Side-chain substitutions in a nanobody against an archaeal DUF4258 protein

A loop phenylalanine, preceded by a tyrosine and a leucine, was the most distinctive residue of the site considered here on an archaeal DUF4258 domain-containing protein. Outcomes came from calculations on computed structures, and nothing was measured in the laboratory.

The target sequence was: MIYLYIPRYLFGQGRKILLSSHALQRADQRRISIELVRNALLCGKCEKTGKNSLRFCKRFRKGIVVCVAVQKNEVILVKTVEWKKS

The starting nanobody was: QVQLQESGGGLVQAGGSLRLSCAASGSTSNIFGMGWYRQAPGKEREFVAAIDIAENPYYADSVKGRFTISRDNAKNTVYLQMNSLKPEDTAVYYCAVSKSLSSRNIYWGQGTQVTVSS

Modelled complex:
Amino acid sequence: MIYLYIPRYLFGQGRKILLSSHALQRADQRRISIELVRNALLCGKCEKTGKNSLRFCKRFRKGIVVCVAVQKNEVILVKTVEWKKS
Amino acid sequence: QVQLQESGGGLVQAGGSLRLSCAASGSTSNIFGMGWYRQAPGKEREFVAAIDIAENPYYADSVKGRFTISRDNAKNTVYLQMNSLKPEDTAVYYCAVSKSLSSRNIYWGQGTQVTVSS
Repeated sequence: MIYLYIPRYLFGQGRKILLSSHALQRADQRRISIELVRNALLCGKCEKTGKNSLRFCKRFRKGIVVCVAVQKNEVILVKTVEWKKS
Repeated sequence: QVQLQESGGGLVQAGGSLRLSCAASGSTSNIFGMGWYRQAPGKEREFVAAIDIAENPYYADSVKGRFTISRDNAKNTVYLQMNSLKPEDTAVYYCAVSKSLSSRNIYWGQGTQVTVSS
């Protein structure tokens, strides 16, 4: 599990993003670099997909990176990452 | 891109209550965070409260227990219920909106005056 620090989350309220072991395995298997995952989380479009469920999407040259996450307590937990064709 | 319209400010006695509203219009399809800052005369602008798209609230210590933030995602509107108001809460209250987790591009309202008399 890896922490990604968000220095200016919600108007300067610093926050951590956790990448689960599953999300890390999927990123590696799918050839999605951690820098693309970080960019998609920080700068991508965010959509609420459930009570505490979030989906981050960002277009890159090779396709759209999708990060599926949940909010738990004080953290955003990334459950999985994938490429999605546009 | 995003236009913000604040309302609900005014004059109130200490111990009283006010409810602020801020409606976002324009390019609102991907608003992640909404919140409030305030600035008293001669002081720096300070964080008051924020709420994310999943409706998790965050408060400055000075307002915890007295203020409640909420949002209506269908209307792209954020509310600040201010109870047990104190003279030190007197300030111009600014609505703020961010379209991403990183708050590098914050849209600001023009502000609404809140005055709490003792």

Residues were numbered consecutively along each chain, not by an antibody scheme. The starting nanobody, which could not be placed reliably on the target, served as the initial lead. All substitutions were in the nanobody.

The first mutant, Gly35 to Asp in CDR1 with Ser100 to Leu in CDR3, was a poorer predicted binder than the start. Neither the added charge nor the larger nonpolar group came with a well-defined complex, so no contacts could explain the decline.

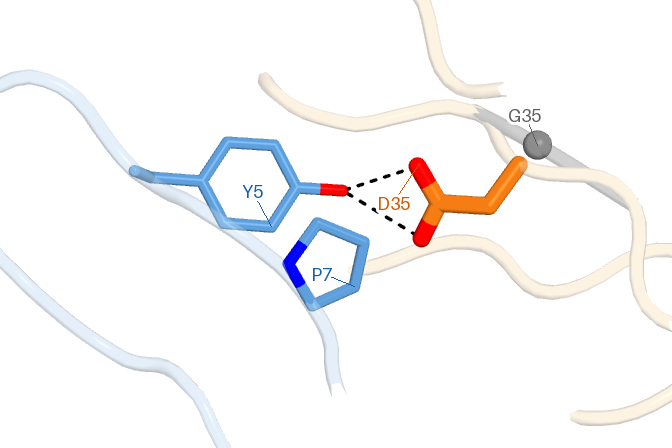
Gly35 to Asp near target Tyr5 and Pro7, with the old binder overlaid on the new pose (old side chain gray, new orange, target blue). These views use one predicted model apiece and draw its polar contacts as dashes; the text follows the consensus of the predictions, so the two can differ.

Combining Gly33 to Phe in CDR1, Ala54 to Val in CDR2 and Leu101 to Val in CDR3 lowered predicted affinity. Two side chains grew and one shrank, but the nanobody's position remained uncertain.

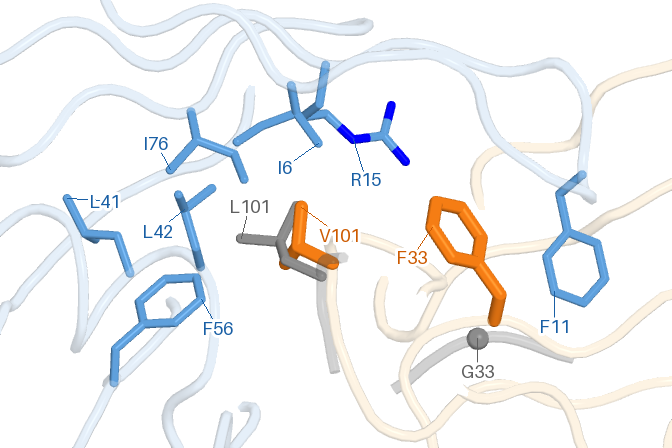
Leu101 to Val and Gly33 to Phe, with target residues including Phe11, Leu42 and Phe56.

Gly35 to Val alone was predicted to be damaging. A branched side chain restricts the backbone far more than glycine does, although without a dependable model the cause stayed unknown.

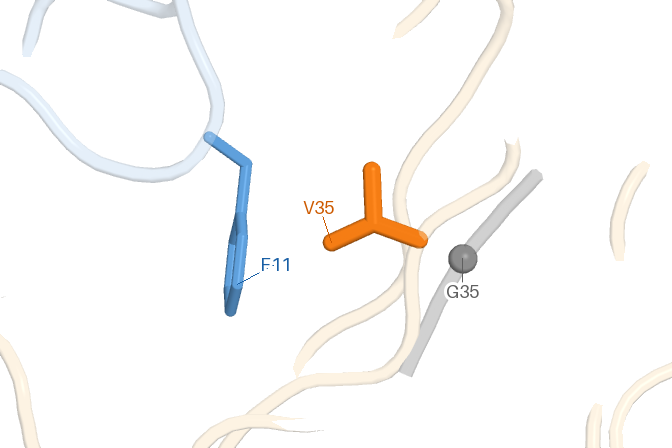
Gly35 to Val beside target Phe11.

Gly35 to Tyr, paired with Asn56 to Gly in CDR2, also gave a poorer predicted binder with no settled orientation. Acidic, aliphatic and aromatic replacements for Gly35 had thus all appeared in less favorable mutants, and the starting sequence remained the lead.

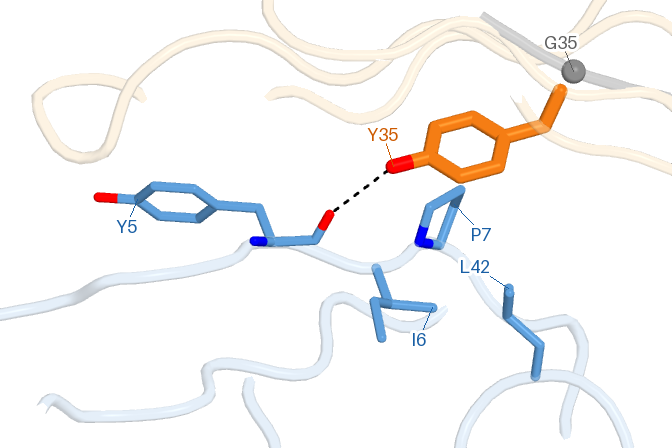
Gly35 to Tyr near target Tyr5, Ile6, Pro7 and Leu42, with the old binder overlaid on the new pose.

Ala54 to Leu with Ile106 to Thr in CDR3 was predicted to stabilize the complex, and this mutant became the current lead. A defined interface now emerged. The nanobody's Leu54 lay against target Lys48, Asn52, Leu54 and Gln71, while Thr106 met target Phe11. Leucine plausibly reached nonpolar surface, including the lysine's hydrocarbon stem, that alanine could not, but the two substitutions could not be credited separately.

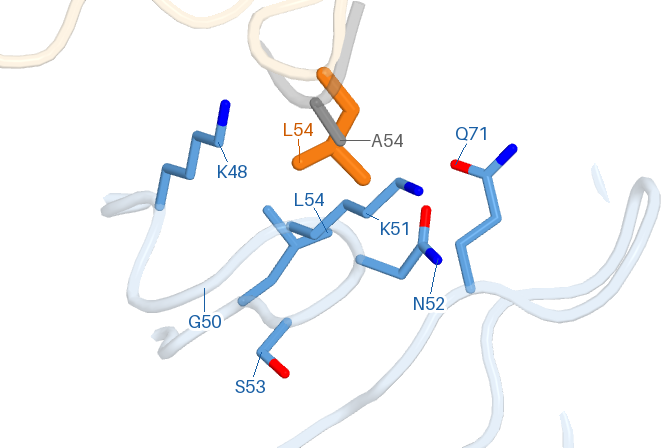
Ala54 to Leu among target residues including Lys48, Asn52, Leu54 and Gln71.

Tyr58 to Thr in CDR2 was predicted to be tolerated, with no clear gain, and was not kept. The tyrosine had rested on target Tyr9 and hydrogen-bonded to target Arg15, whereas threonine contacted target Gln13. The nanobody's Asp52 replaced its Asn56 as hydrogen-bond partner to target Gln71, and its Leu101 reached target Ile76, perhaps offsetting the loss of the ring.

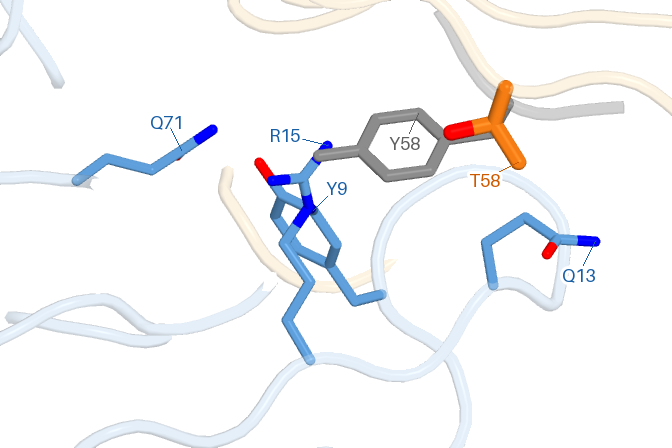
Tyr58 to Thr with target Tyr9, Gln13, Arg15 and Gln71.

Thr106 to Val left predicted affinity about the same, and threonine stayed. These similarly shaped residues both touched target Phe11, suggesting that the hydroxyl mattered little. Nearby, the nanobody's Ser103 gained a hydrogen bond to the backbone of target Arg8, and its Ser102 lost one to that of target Leu42.

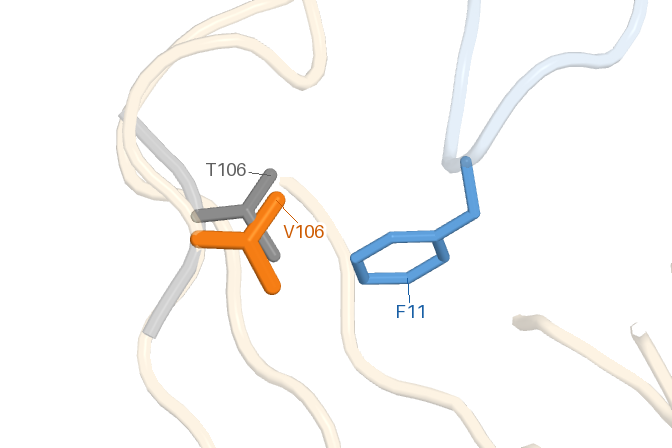
Thr106 to Val beside target Phe11.

Asn30 to Ile in CDR1 was predicted to destabilize the complex. Asparagine had contacted target Lys45, and with isoleucine the binding arrangement became uncertain. A bulky, branched residue may have suited this loop position poorly.

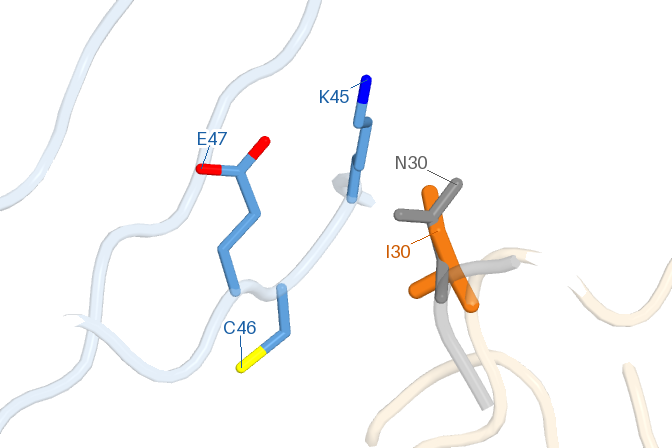
Asn30 to Ile with target Lys45, Cys46 and Glu47.

The mutant carrying Gly33 to Phe, Leu54 to Pro and Leu101 to Asp was a poorer predicted binder. The nanobody shifted, and none of the new residues held a consistent contact. Gly33 had only grazed target Leu10 and Phe11, but both leucines had been well engaged. Leu101 had nestled among target Ile6, Tyr9, Ile17, Leu42 and Phe56, with a backbone hydrogen bond to Leu42. A carboxylate would be costly to bury there, though proline or phenylalanine could also have contributed.

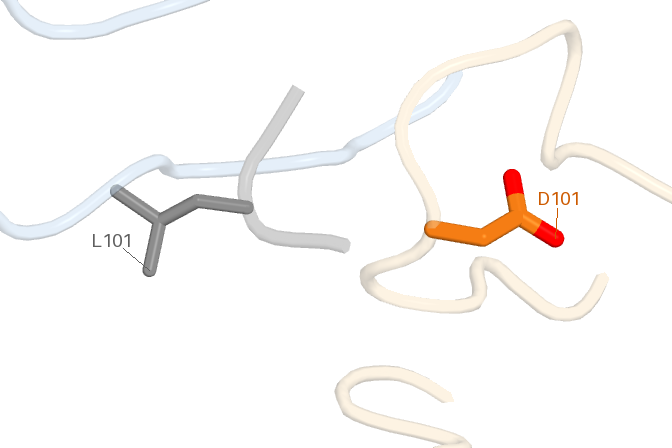
Leu101 to Asp, with the old binder overlaid on the new pose and no target residue near enough to draw.

Predicted affinity was lower with Gly33 to Ala, Asp52 to Gly in CDR2 and Ser100 to Gly. Asp52 had formed a salt bridge with target Arg15 and a hydrogen bond to target Tyr9, and Ser100 had touched target Cys43. The mutant had no reliable placement, possibly because glycine could supply neither of the aspartate's polar interactions.

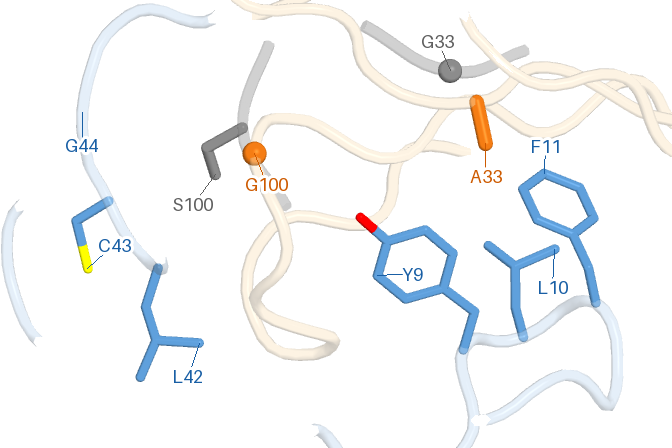
Ser100 to Gly and Gly33 to Ala, with target residues including Leu10, Phe11 and Cys43.

Together, Asn30 to Ile, Ala50 to Asn in CDR2 and Leu54 to Phe were predicted to be severely damaging, and the interface lost definition. Ile30 had already been unfavorable alone. In addition, a polar amide replaced the methyl group that had faced target Leu10 and Phe11, and a rigid ring replaced the leucine beside target Lys48. Either might have deepened the loss.

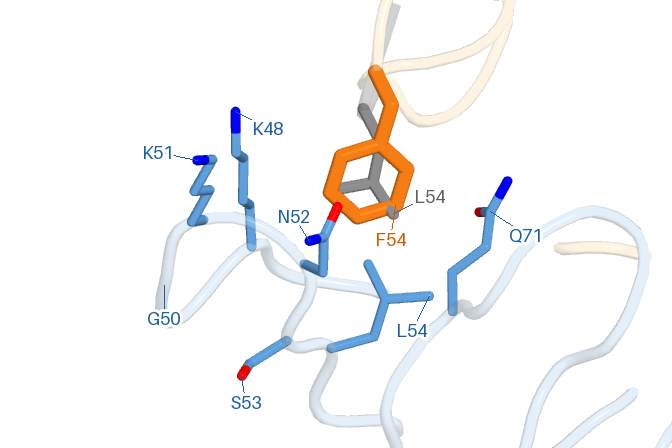
Leu54 to Phe among target residues including Lys48, Asn52, Leu54 and Gln71.

Asn30 to Asp, Asp52 to Tyr and Thr106 to Lys produced a much poorer predicted binder, again without a trustworthy model. The mutant lacked the acidic partner for target Arg15 and brought a long, charged side chain to the position next to target Phe11. Both were plausible liabilities, but neither was isolated.

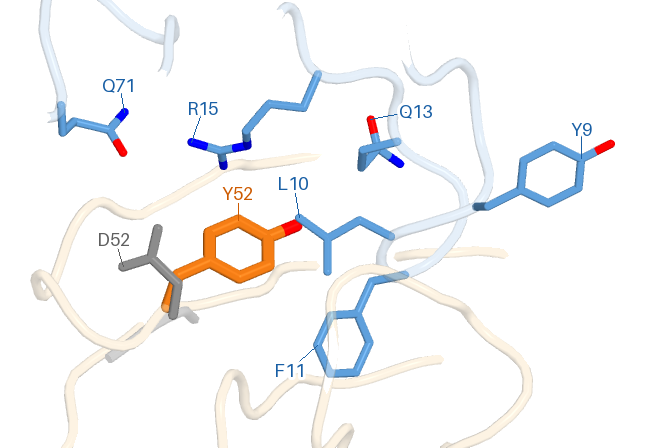
Asp52 to Tyr with target residues including Tyr9, Arg15 and Gln71.

Tyr58 to Gln was predicted to be roughly neutral and was not adopted. Glutamine gave up the tyrosine's contacts and merely brushed target residues 11 to 13, Arg15 and Glu74. As with threonine, the nanobody's Asp52 picked up target Gln71 and its Leu101 reached target Ile76. The interface apparently could adjust to losing this ring.

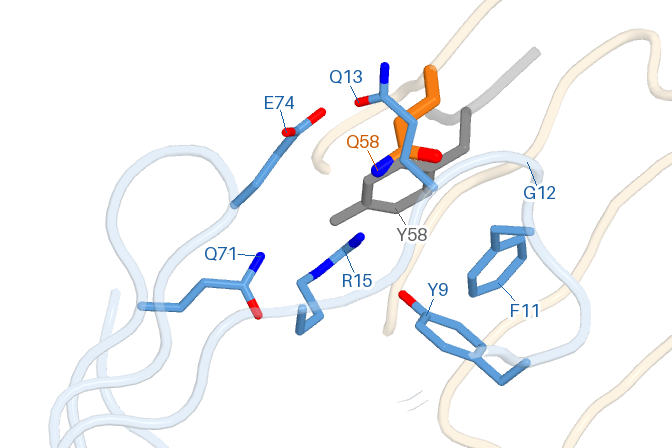
Tyr58 to Gln with target residues including Tyr9, Gln13, Arg15 and Glu74.

Predicted affinity fell sharply with Leu54 to Ile, Tyr58 to Ser and Leu101 to Lys, and no clear complex remained. Since position 58 had accepted other polar residues, suspicion fell on a charge entering the hydrophobic patch around target Leu42 and Phe56, or on the altered branching at nanobody position 54.

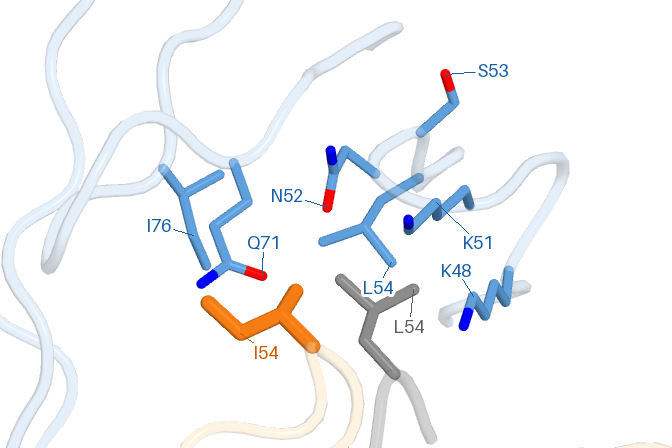
Leu54 to Ile among target residues including Lys48, Asn52, Leu54 and Gln71.

Asp52 to Ala alone was predicted to destabilize the complex greatly. Removing the carboxylate eliminated the means of pairing with target Arg15 and Tyr9, and the nanobody no longer had a definite position. This single substitution showed the aspartate's importance most directly.

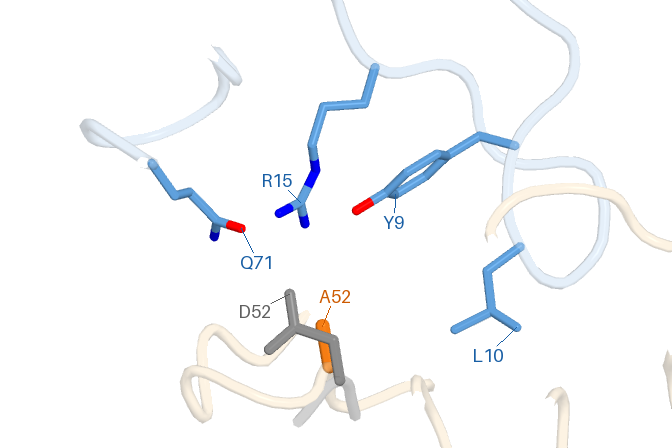
Asp52 to Ala with target Tyr9, Leu10, Arg15 and Gln71.

Asn30 to Gly, Ser100 to Asn and Leu101 to Met gave a better predicted binder, which became the current lead. Gly30 lightly touched target Cys46 in place of the earlier contact with Lys45, and Asn100 retained the contact with target Cys43. Met101 met the same five target residues as leucine, kept the backbone hydrogen bond to target Leu42 and added one to target Leu10. Its flexible chain may have fitted the patch more comfortably, but the gain belonged to the three substitutions jointly.

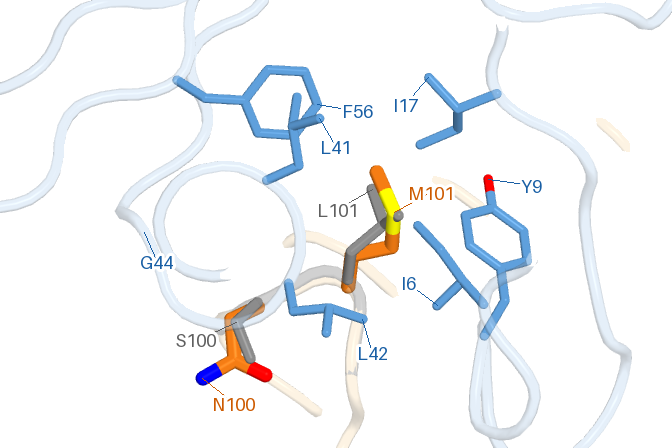
Leu101 to Met and Ser100 to Asn, with target residues including Ile6, Tyr9, Ile17, Leu42 and Phe56.

Lys99 to Leu in CDR3 was predicted to be advantageous and was carried forward into the current lead. Lysine had only skimmed target Gly44, leucine made no lasting contact, and the hydrogen bond from the nanobody's Ser102 to target Leu42 dropped out in this comparison. The contacts therefore did not explain the gain. Removing a positive charge near a lysine-rich target was one possibility.

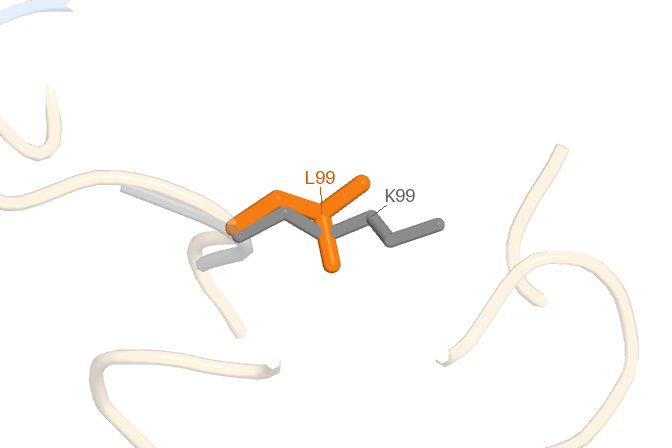
Lys99 to Leu, with no target residue near enough to draw.

Asp52 to Phe with Ser98 to Ala in CDR3 lowered predicted affinity. Phe52 lay against target Leu10, Phe11, Gln13 and Arg15, and Ala98 added target Leu10 to serine's contact with Phe11. The complex remained defined, with some contacts gained and others lost elsewhere, but the new packing apparently did not repay the missing salt bridge and hydrogen bond to target Tyr9.

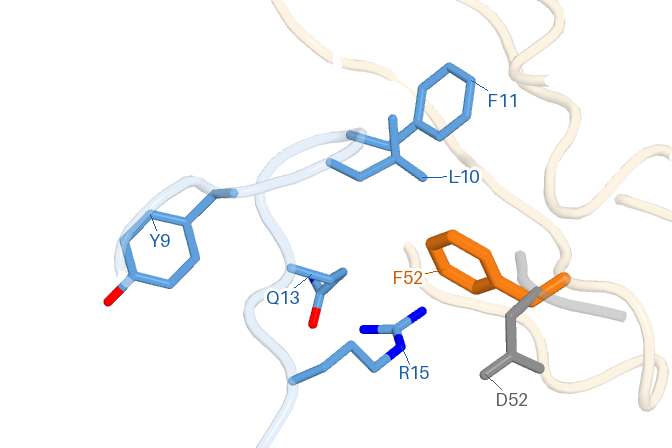
Asp52 to Phe with target Tyr9, Leu10, Phe11, Gln13 and Arg15.

The best design was therefore the lead carrying Gly30, Leu54, Leu99, Asn100, Met101 and Thr106. It was a far better predicted binder than the start, although its modelled interface was only moderately certain.

Its sequence was: QVQLQESGGGLVQAGGSLRLSCAASGSTSGIFGMGWYRQAPGKEREFVAAIDILENPYYADSVKGRFTISRDNAKNTVYLQMNSLKPEDTAVYYCAVSLNMSSRNTYWGQGTQVTVSS

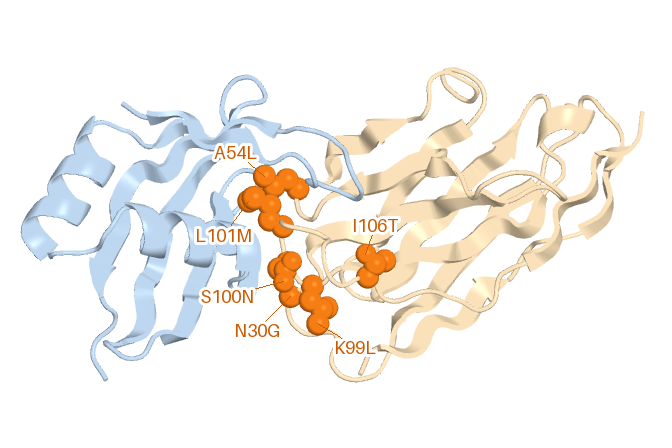
The final complex, with the target pale blue, the nanobody pale orange and side chains differing from the start as orange spheres.

Overall, the predictions favored enclosing target Phe11 with the nanobody's aromatic Tyr37 and Phe47 and its small Ala50, Ala96, Ser98, Ser103 and Thr106, where valine also served. They favored aspartate at nanobody position 52 to engage target Arg15 and Tyr9, leucine at 54 beside target Lys48 and Gln71, and methionine or leucine at 101 for the hydrophobic patch around target Leu42 and Phe56. Position 58 was permissive, and leucine was preferred to lysine at 99. The choices to avoid were losing Asp52, placing isoleucine at 30 and, less certainly, enlarging Gly35 or putting a charge at 101 or 106.